# Fitting a minibinder to an exposed strand of ComFB

An exposed protein strand poses a mixed chemical problem: its backbone offers hydrogen bonds, while its side chains and their neighbours may be oily, aromatic or charged. Such a site on the late competence development protein ComFB, from Microcoleaceae, was the target of an 85-residue minibinder. All structures and outcomes here came from computation, and none from an assay.

Target sequence: MLPKLINLTLYLVIKEVDSVLEDCPKQAYQAAFSIQQWRHKLINCVLNQIPNYYTIIKDMKDLPEDPTILYRCPEEQSILKALIYKSMAEVLQQNSESISGDIVQEQSSNNY

Starting binder: SEEEDEGNLTVRFKTKGRYVELKLKQVSEDDYEIRIRVSEDGEFDDDDVYIMRVRARPAPPVFKALKDKIEEGELSIDEVLEALN

In the starting model, the binder's fourth strand lay against target Tyr53 and Tyr54, its first helix covered target Ile56, and two of its aspartates paired with target Arg72. Each variant was made from, and compared with, the best design so far, called the template.

## 1. Leucine in place of both Arg53 and Arg55

Carrying leucine in place of Arg53 and Arg55, the binder formed a weaker predicted interaction than the template. On its fourth strand, Arg53 had rested against target Pro51 and Tyr53 and shared a backbone hydrogen bond with target Tyr54. Arg55 had touched target Tyr53 and Arg72 and formed a salt bridge with target Glu76. Leucine has neither the reach nor the charge of arginine, but the variant could not be placed reliably enough to show what was lost. The template was kept.

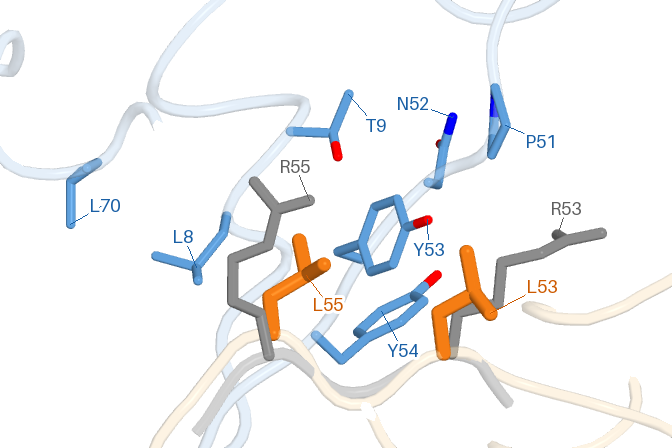
Leucine in place of Arg53 and Arg55, overlaid on the template's pose near target Pro51, Tyr53 and Tyr54, with old side chains gray, new ones orange and target residues blue. Throughout, dashed lines are the polar contacts of just the one model drawn; some don't hold up in repeat predictions, and the text doesn't count them.

## 2. Leucine in place of Val62, methionine in place of Leu75

With leucine in place of Val62 and methionine in place of Leu75, predicted affinity seemed about the same as the template's. Val62, in the binder's first helix, had leaned on target Ile56, while Leu75 lay in a loop with no consistent target contact. Both mutations preserved hydrophobic character, which may explain the tolerance, although the variant's position was uncertain. Neither was retained.

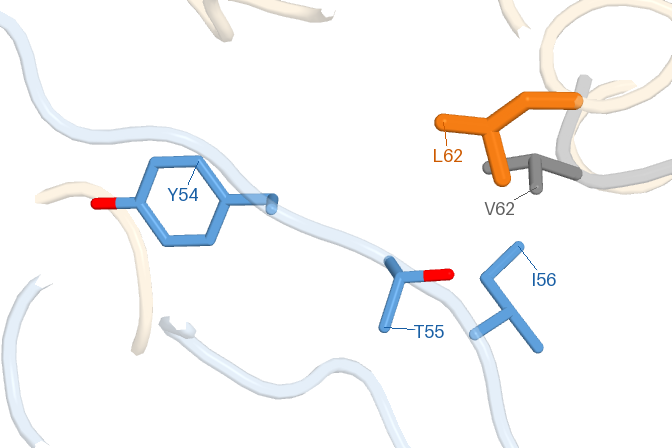
Leucine in place of Val62, beside target Tyr54, Thr55 and Ile56.

## 3. Aspartate in place of Glu74

The computation placed the variant with aspartate in place of Glu74 about level with the template. Either acid in this binder loop only grazed target Leu2. Elsewhere, binder Arg55 lost its salt bridge with target Glu76, suggesting that this pairing contributed little. Glu74 stayed.

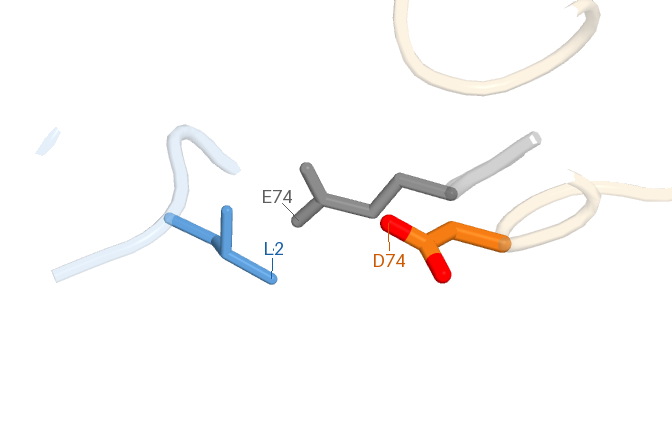
Aspartate in place of Glu74, near target Leu2.

## 4. Leucine in place of Arg53

Modelled binding with leucine in place of Arg53 was on par with the template's, and the mutation was not kept. No dependable pose emerged, but leucine could plausibly replace the arginine's hydrocarbon stem against target Pro51 and Tyr53, and a backbone hydrogen bond needs no particular side chain. The loss in variant 1 therefore probably came from leucine at binder position 55, alone or in combination.

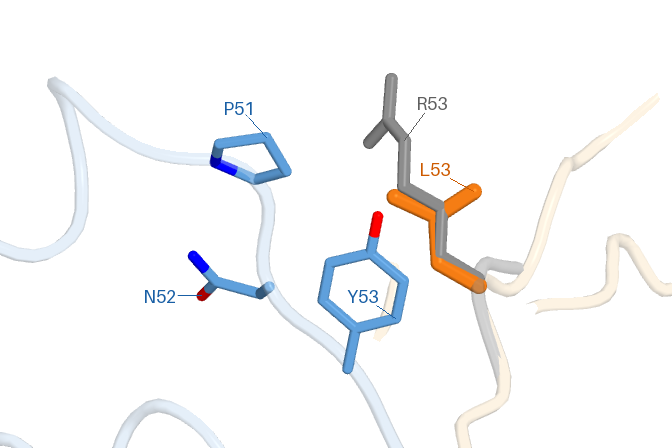
Leucine in place of Arg53, beside target Pro51, Asn52 and Tyr53.

## 5. Phenylalanine in place of Arg55, isoleucine in place of Val62

The variant with phenylalanine in place of Arg55 and isoleucine in place of Val62 looked, in prediction, like a worse binder than the template. One mutation removed a charge near target Arg72 and Glu76, and the other enlarged a side chain that had met target Ile56. With both changed together and no reliable pose, neither could be singled out. Both were dropped.

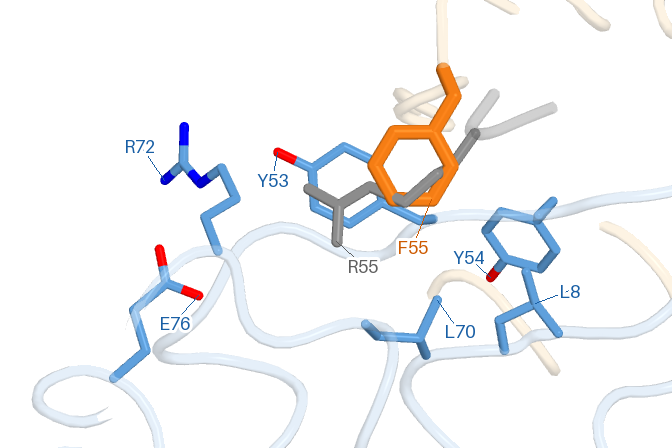
Phenylalanine in place of Arg55, among target Leu8, Tyr53, Leu70, Arg72 and Glu76.

## 6. Leucine in place of Asp31

Carrying leucine in place of Asp31, the binder was predicted to interact more weakly than the template. Asp31, on its third strand, had lain against target Tyr53 and formed a salt bridge with target Arg72. The new contacts were unresolved, but leucine cannot balance a positive charge, a likely reason for the decline. The aspartate remained.

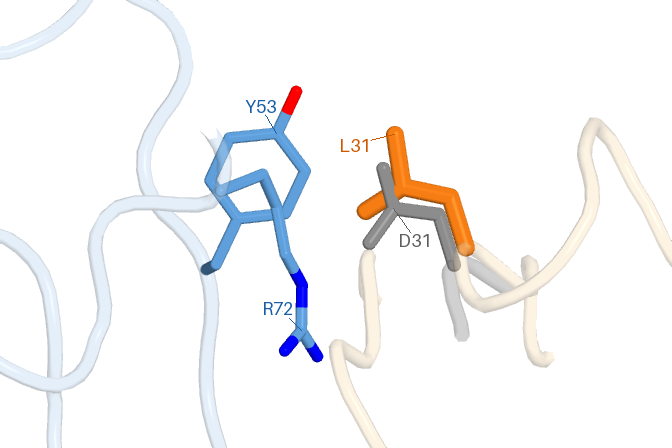
Leucine in place of Asp31, next to target Tyr53 and Arg72.

## 7. Serine in place of both Arg53 and Arg55

With serine in place of Arg53 and Arg55, computed affinity was lower than the template's. The arginines had together covered target Pro51, Tyr53 and Arg72. Two short polar side chains probably left much of that surface bare, although the model was too uncertain to confirm this. The variant was set aside.

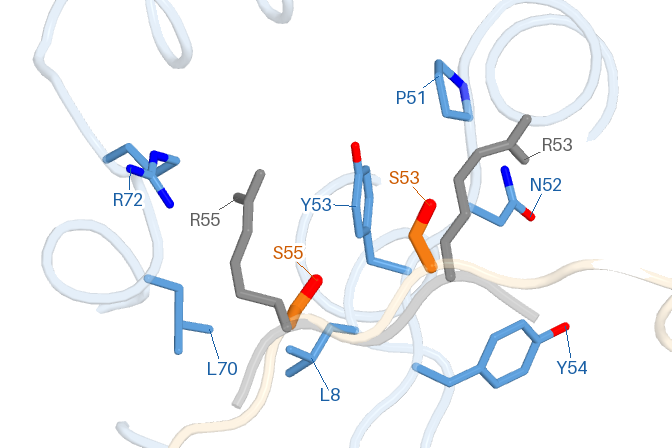
Serine in place of Arg53 and Arg55, overlaid on the template's pose near target Pro51, Tyr53 and Arg72.

## 8. Glutamate in place of Asp31, aspartate in place of Arg55

The prediction for glutamate in place of Asp31 with aspartate in place of Arg55 fell below the template, and neither was adopted. Both binder positions had adjoined target Arg72, Asp31 as a salt-bridge partner and Arg55 as a like charge. Acids at both might seem complementary, but salt bridges depend on geometry as well as sign, and this variant's geometry could not be established.

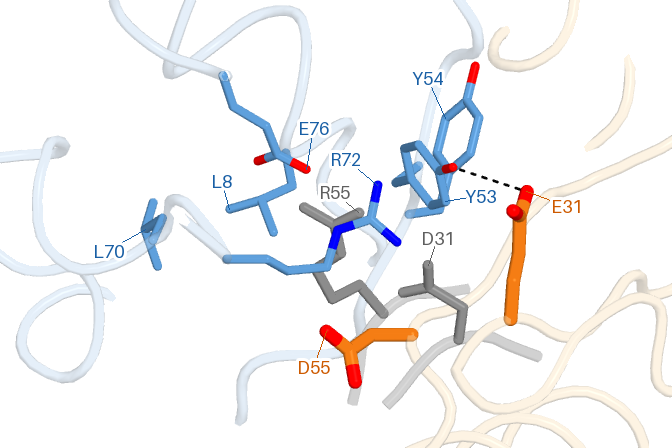
Glutamate in place of Asp31 and aspartate in place of Arg55, near target Tyr53, Arg72 and Glu76.

## 9. Aspartate in place of Arg55

Predicted binding with aspartate in place of Arg55 alone was comparable to that of the template, which was kept. The pose was uncertain, but reversing the charge may have traded repulsion from target Arg72 for repulsion from target Glu76. Arginine thus appeared dispensable here. The comparison also implicated the longer acid at binder position 31 in the decline of variant 8, at least alongside Asp55.

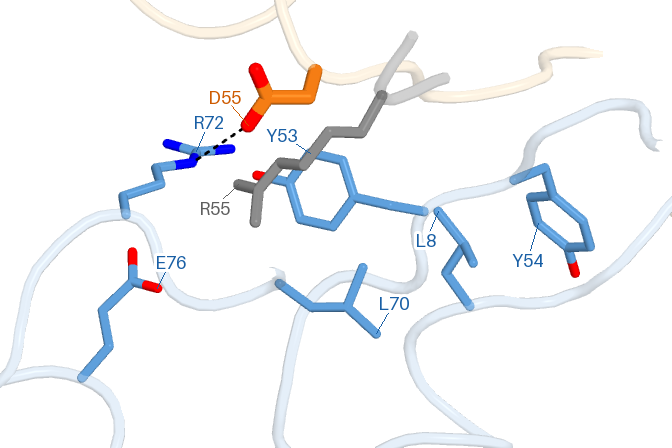
Aspartate in place of Arg55, among target Leu8, Tyr53, Arg72 and Glu76.

## 10. Tryptophan in place of Arg53

The variant with tryptophan in place of Arg53 was modelled as a worse binder than the template and was discarded. Since leucine had been tolerated here, loss of charge was an unlikely cause. The rigid indole may have fitted poorly beside target Pro51 and Tyr53, though no trustworthy structure showed it.

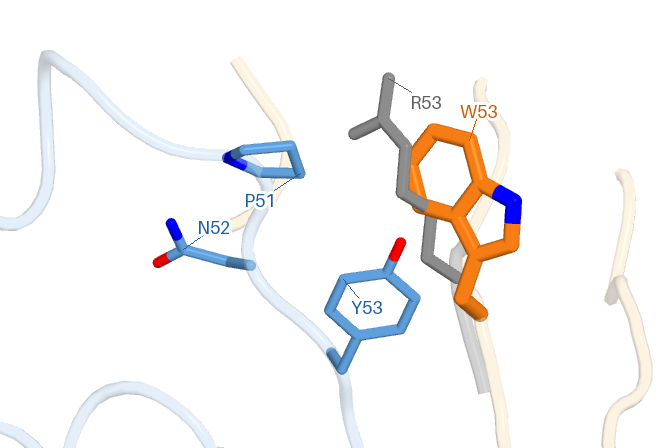
Tryptophan in place of Arg53, beside target Pro51, Asn52 and Tyr53.

## 11. Glutamate in place of Leu84

Carrying glutamate in place of Leu84, the binder made a weaker computed interaction than the template. Leu84, in its second helix, had sat against target Tyr54. The variant's placement was unclear, but shielding a carboxylate from water against an aromatic ring would probably be costly. The mutation was rejected.

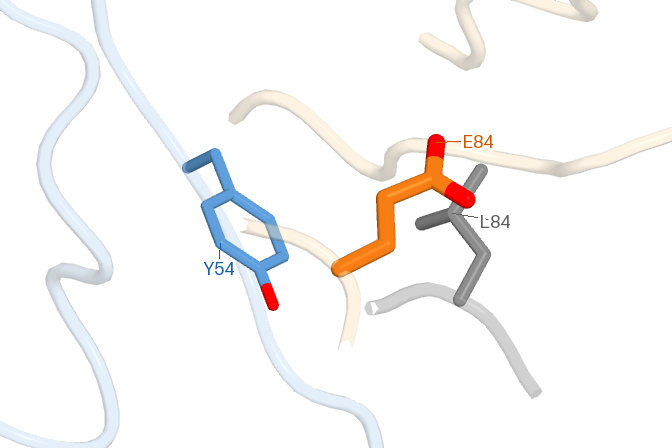
Glutamate in place of Leu84, next to target Tyr54.

## 12. Serine in place of Ala65, leucine in place of Glu74

With serine in place of Ala65 and leucine in place of Glu74, expected affinity was lower than the template's. Ala65, in the binder's first helix, had touched target Ile56, whereas Glu74 had scarcely reached target Leu2. A hydroxyl beside the isoleucine could have been unfavorable, as could an oily residue in the loop, and without a settled pose the two were inseparable. Neither went forward.

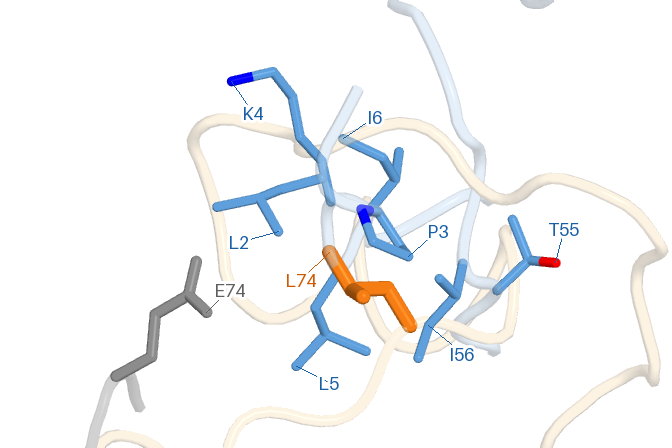
Leucine in place of Glu74, overlaid on the template's pose near target Leu2, Pro3 and Ile56.

## 13. Glutamine in place of Ala83, isoleucine in place of Leu84

The computation placed the variant with glutamine in place of Ala83 and isoleucine in place of Leu84 above the template. In the binder's second helix, Ala83 had only brushed target Tyr54. Gln83 lay against both target Leu5 and Tyr54, and its backbone formed a hydrogen bond to that tyrosine. Ile84 maintained the nonpolar contact with target Tyr54, and binder Val80 newly reached target Leu5.

The helix thus seemed to cover this hydrophobic patch more fully, although neither mutation was tested alone. Both entered the new template.

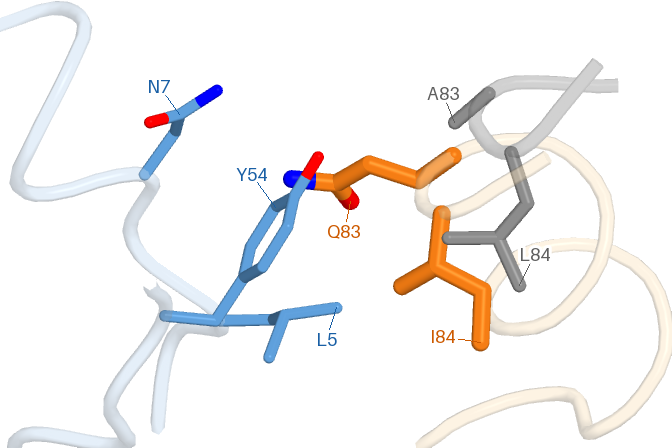
Glutamine in place of Ala83 and isoleucine in place of Leu84, beside target Leu5, Asn7 and Tyr54.

## 14. Tyrosine in place of both Arg55 and Pro60

Predicted binding with tyrosine in place of Arg55 and Pro60 was far better than the template's. In that template, binder Arg55 had contacted target Tyr53 and hydrogen-bonded to the backbone of target Leu70, but had also pressed against the like-charged target Arg72. Tyr55 gave up the hydrogen bond, removed the like-charge pairing and settled against target Leu8 and Tyr53. Tyr60, in the binder's first helix, made no lasting target contact.

Relief of repulsion was probably not the whole explanation, since aspartate at position 55 had brought no gain. Nor did a ring guarantee one: phenylalanine had belonged to a weaker variant, albeit with a different companion mutation and template. Tyrosine's combination of ring and polar tip may have suited this partly oily, partly charged surface, but an indirect effect of replacing Pro60 could not be excluded. Both tyrosines were carried forward.

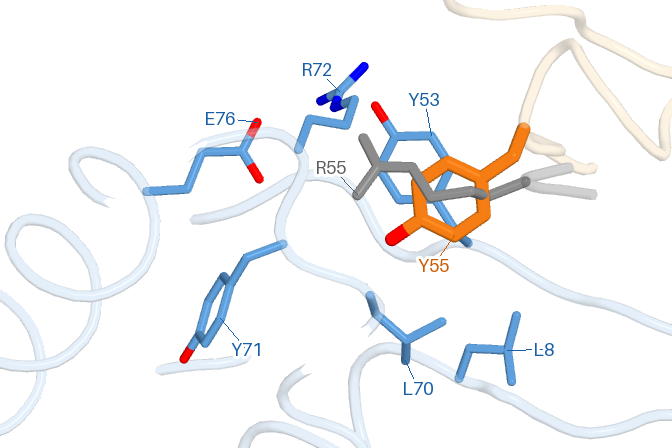
Tyrosine in place of Arg55, among target Leu8, Tyr53, Leu70 and Arg72.

## 15. Asparagine in place of both Met52 and Leu75

The variant with asparagine in place of Met52 and Leu75 looked, by computation, like a far worse binder than the template. Met52, on the binder's fourth strand, had nestled against target Leu5 and Tyr54, while Leu75 had only skimmed target Pro3 and Ile56. Losing the methionine's hydrophobic contacts seemed the likelier cause, but the mutations were not separated and the pose was unreliable. Neither was kept.

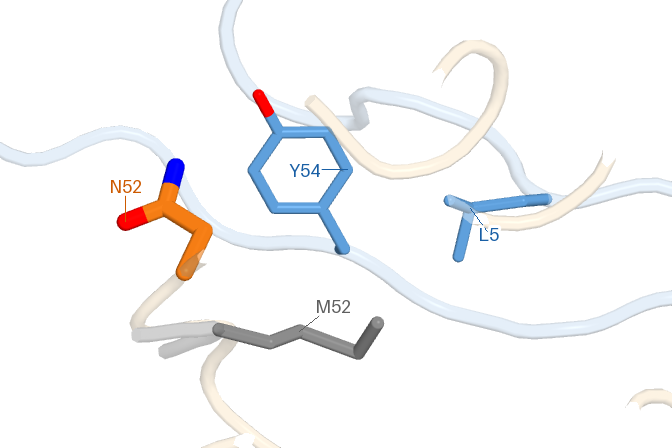
Asparagine in place of Met52, overlaid on the template's pose beside target Leu5 and Tyr54.

## 16. Glycine in place of Lys69

Carrying glycine in place of Lys69, the binder formed a stronger predicted interaction than the template. Lys69, in its first helix, had rested on target Pro3, which glycine hardly reached. However, two binder loop residues gained contacts, Glu74 with target Leu2 and Leu75 with target Pro3. Removing the long side chain, or freeing the backbone, may have let the loop approach more closely. The mutation was retained.

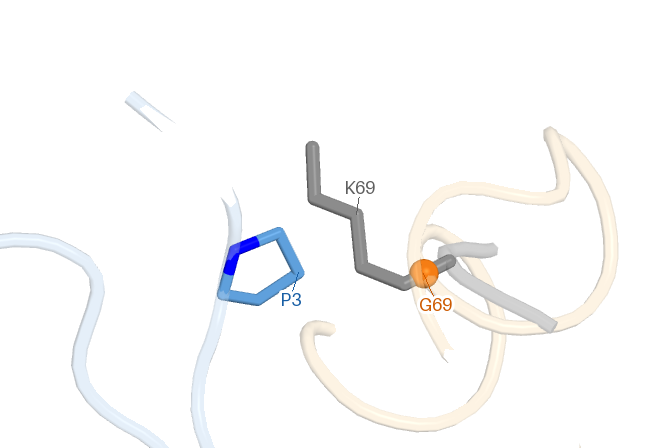
Glycine in place of Lys69, near target Pro3.

## The resulting design and the target's preferences

The best design was variant 16, which differed from the start by Tyr55, Tyr60, Gly69, Gln83 and Ile84. It was predicted to bind far better than the starting binder, and its interface was modelled with confidence.

Final binder: SEEEDEGNLTVRFKTKGRYVELKLKQVSEDDYEIRIRVSEDGEFDDDDVYIMRVYARPAYPVFKALKDGIEEGELSIDEVLEQIN

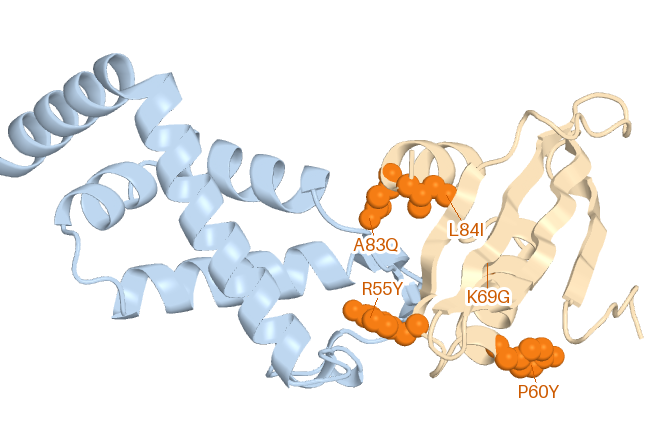
The whole final complex, with the target pale blue, the binder pale orange and side chains that differ from the start as orange spheres.

The predictions favored a binder strand hydrogen-bonded to the backbone of target Tyr54, with largely nonpolar packing around it. On that strand, they favored hydrophobic Met52 against target Leu5, Tyr54 and Ile56; arginine or leucine at position 53, beside target Pro51 and Tyr53; and Tyr55, introduced together with Tyr60, against target Leu8, Tyr53 and Leu70. The short acid of binder Asp31 supplied a salt bridge to target Arg72 and a hydrogen bond to target Tyr53.

Around this core, the binder's nonpolar Val62, Ala65 and Leu66 enclosed target Ile56, while its Val80, Gln83 and Ile84 covered target Leu5 and Tyr54. Glycine at binder position 69 went with closer loop packing on target Leu2 and Pro3.

The predictions disfavored leucine at binder position 31, a bulky ring at 53 and an acid at 84. On the less direct evidence of paired mutations, they also argued against a longer acid at 31, small polar residues at 52 and 75, and serines or leucines at both 53 and 55.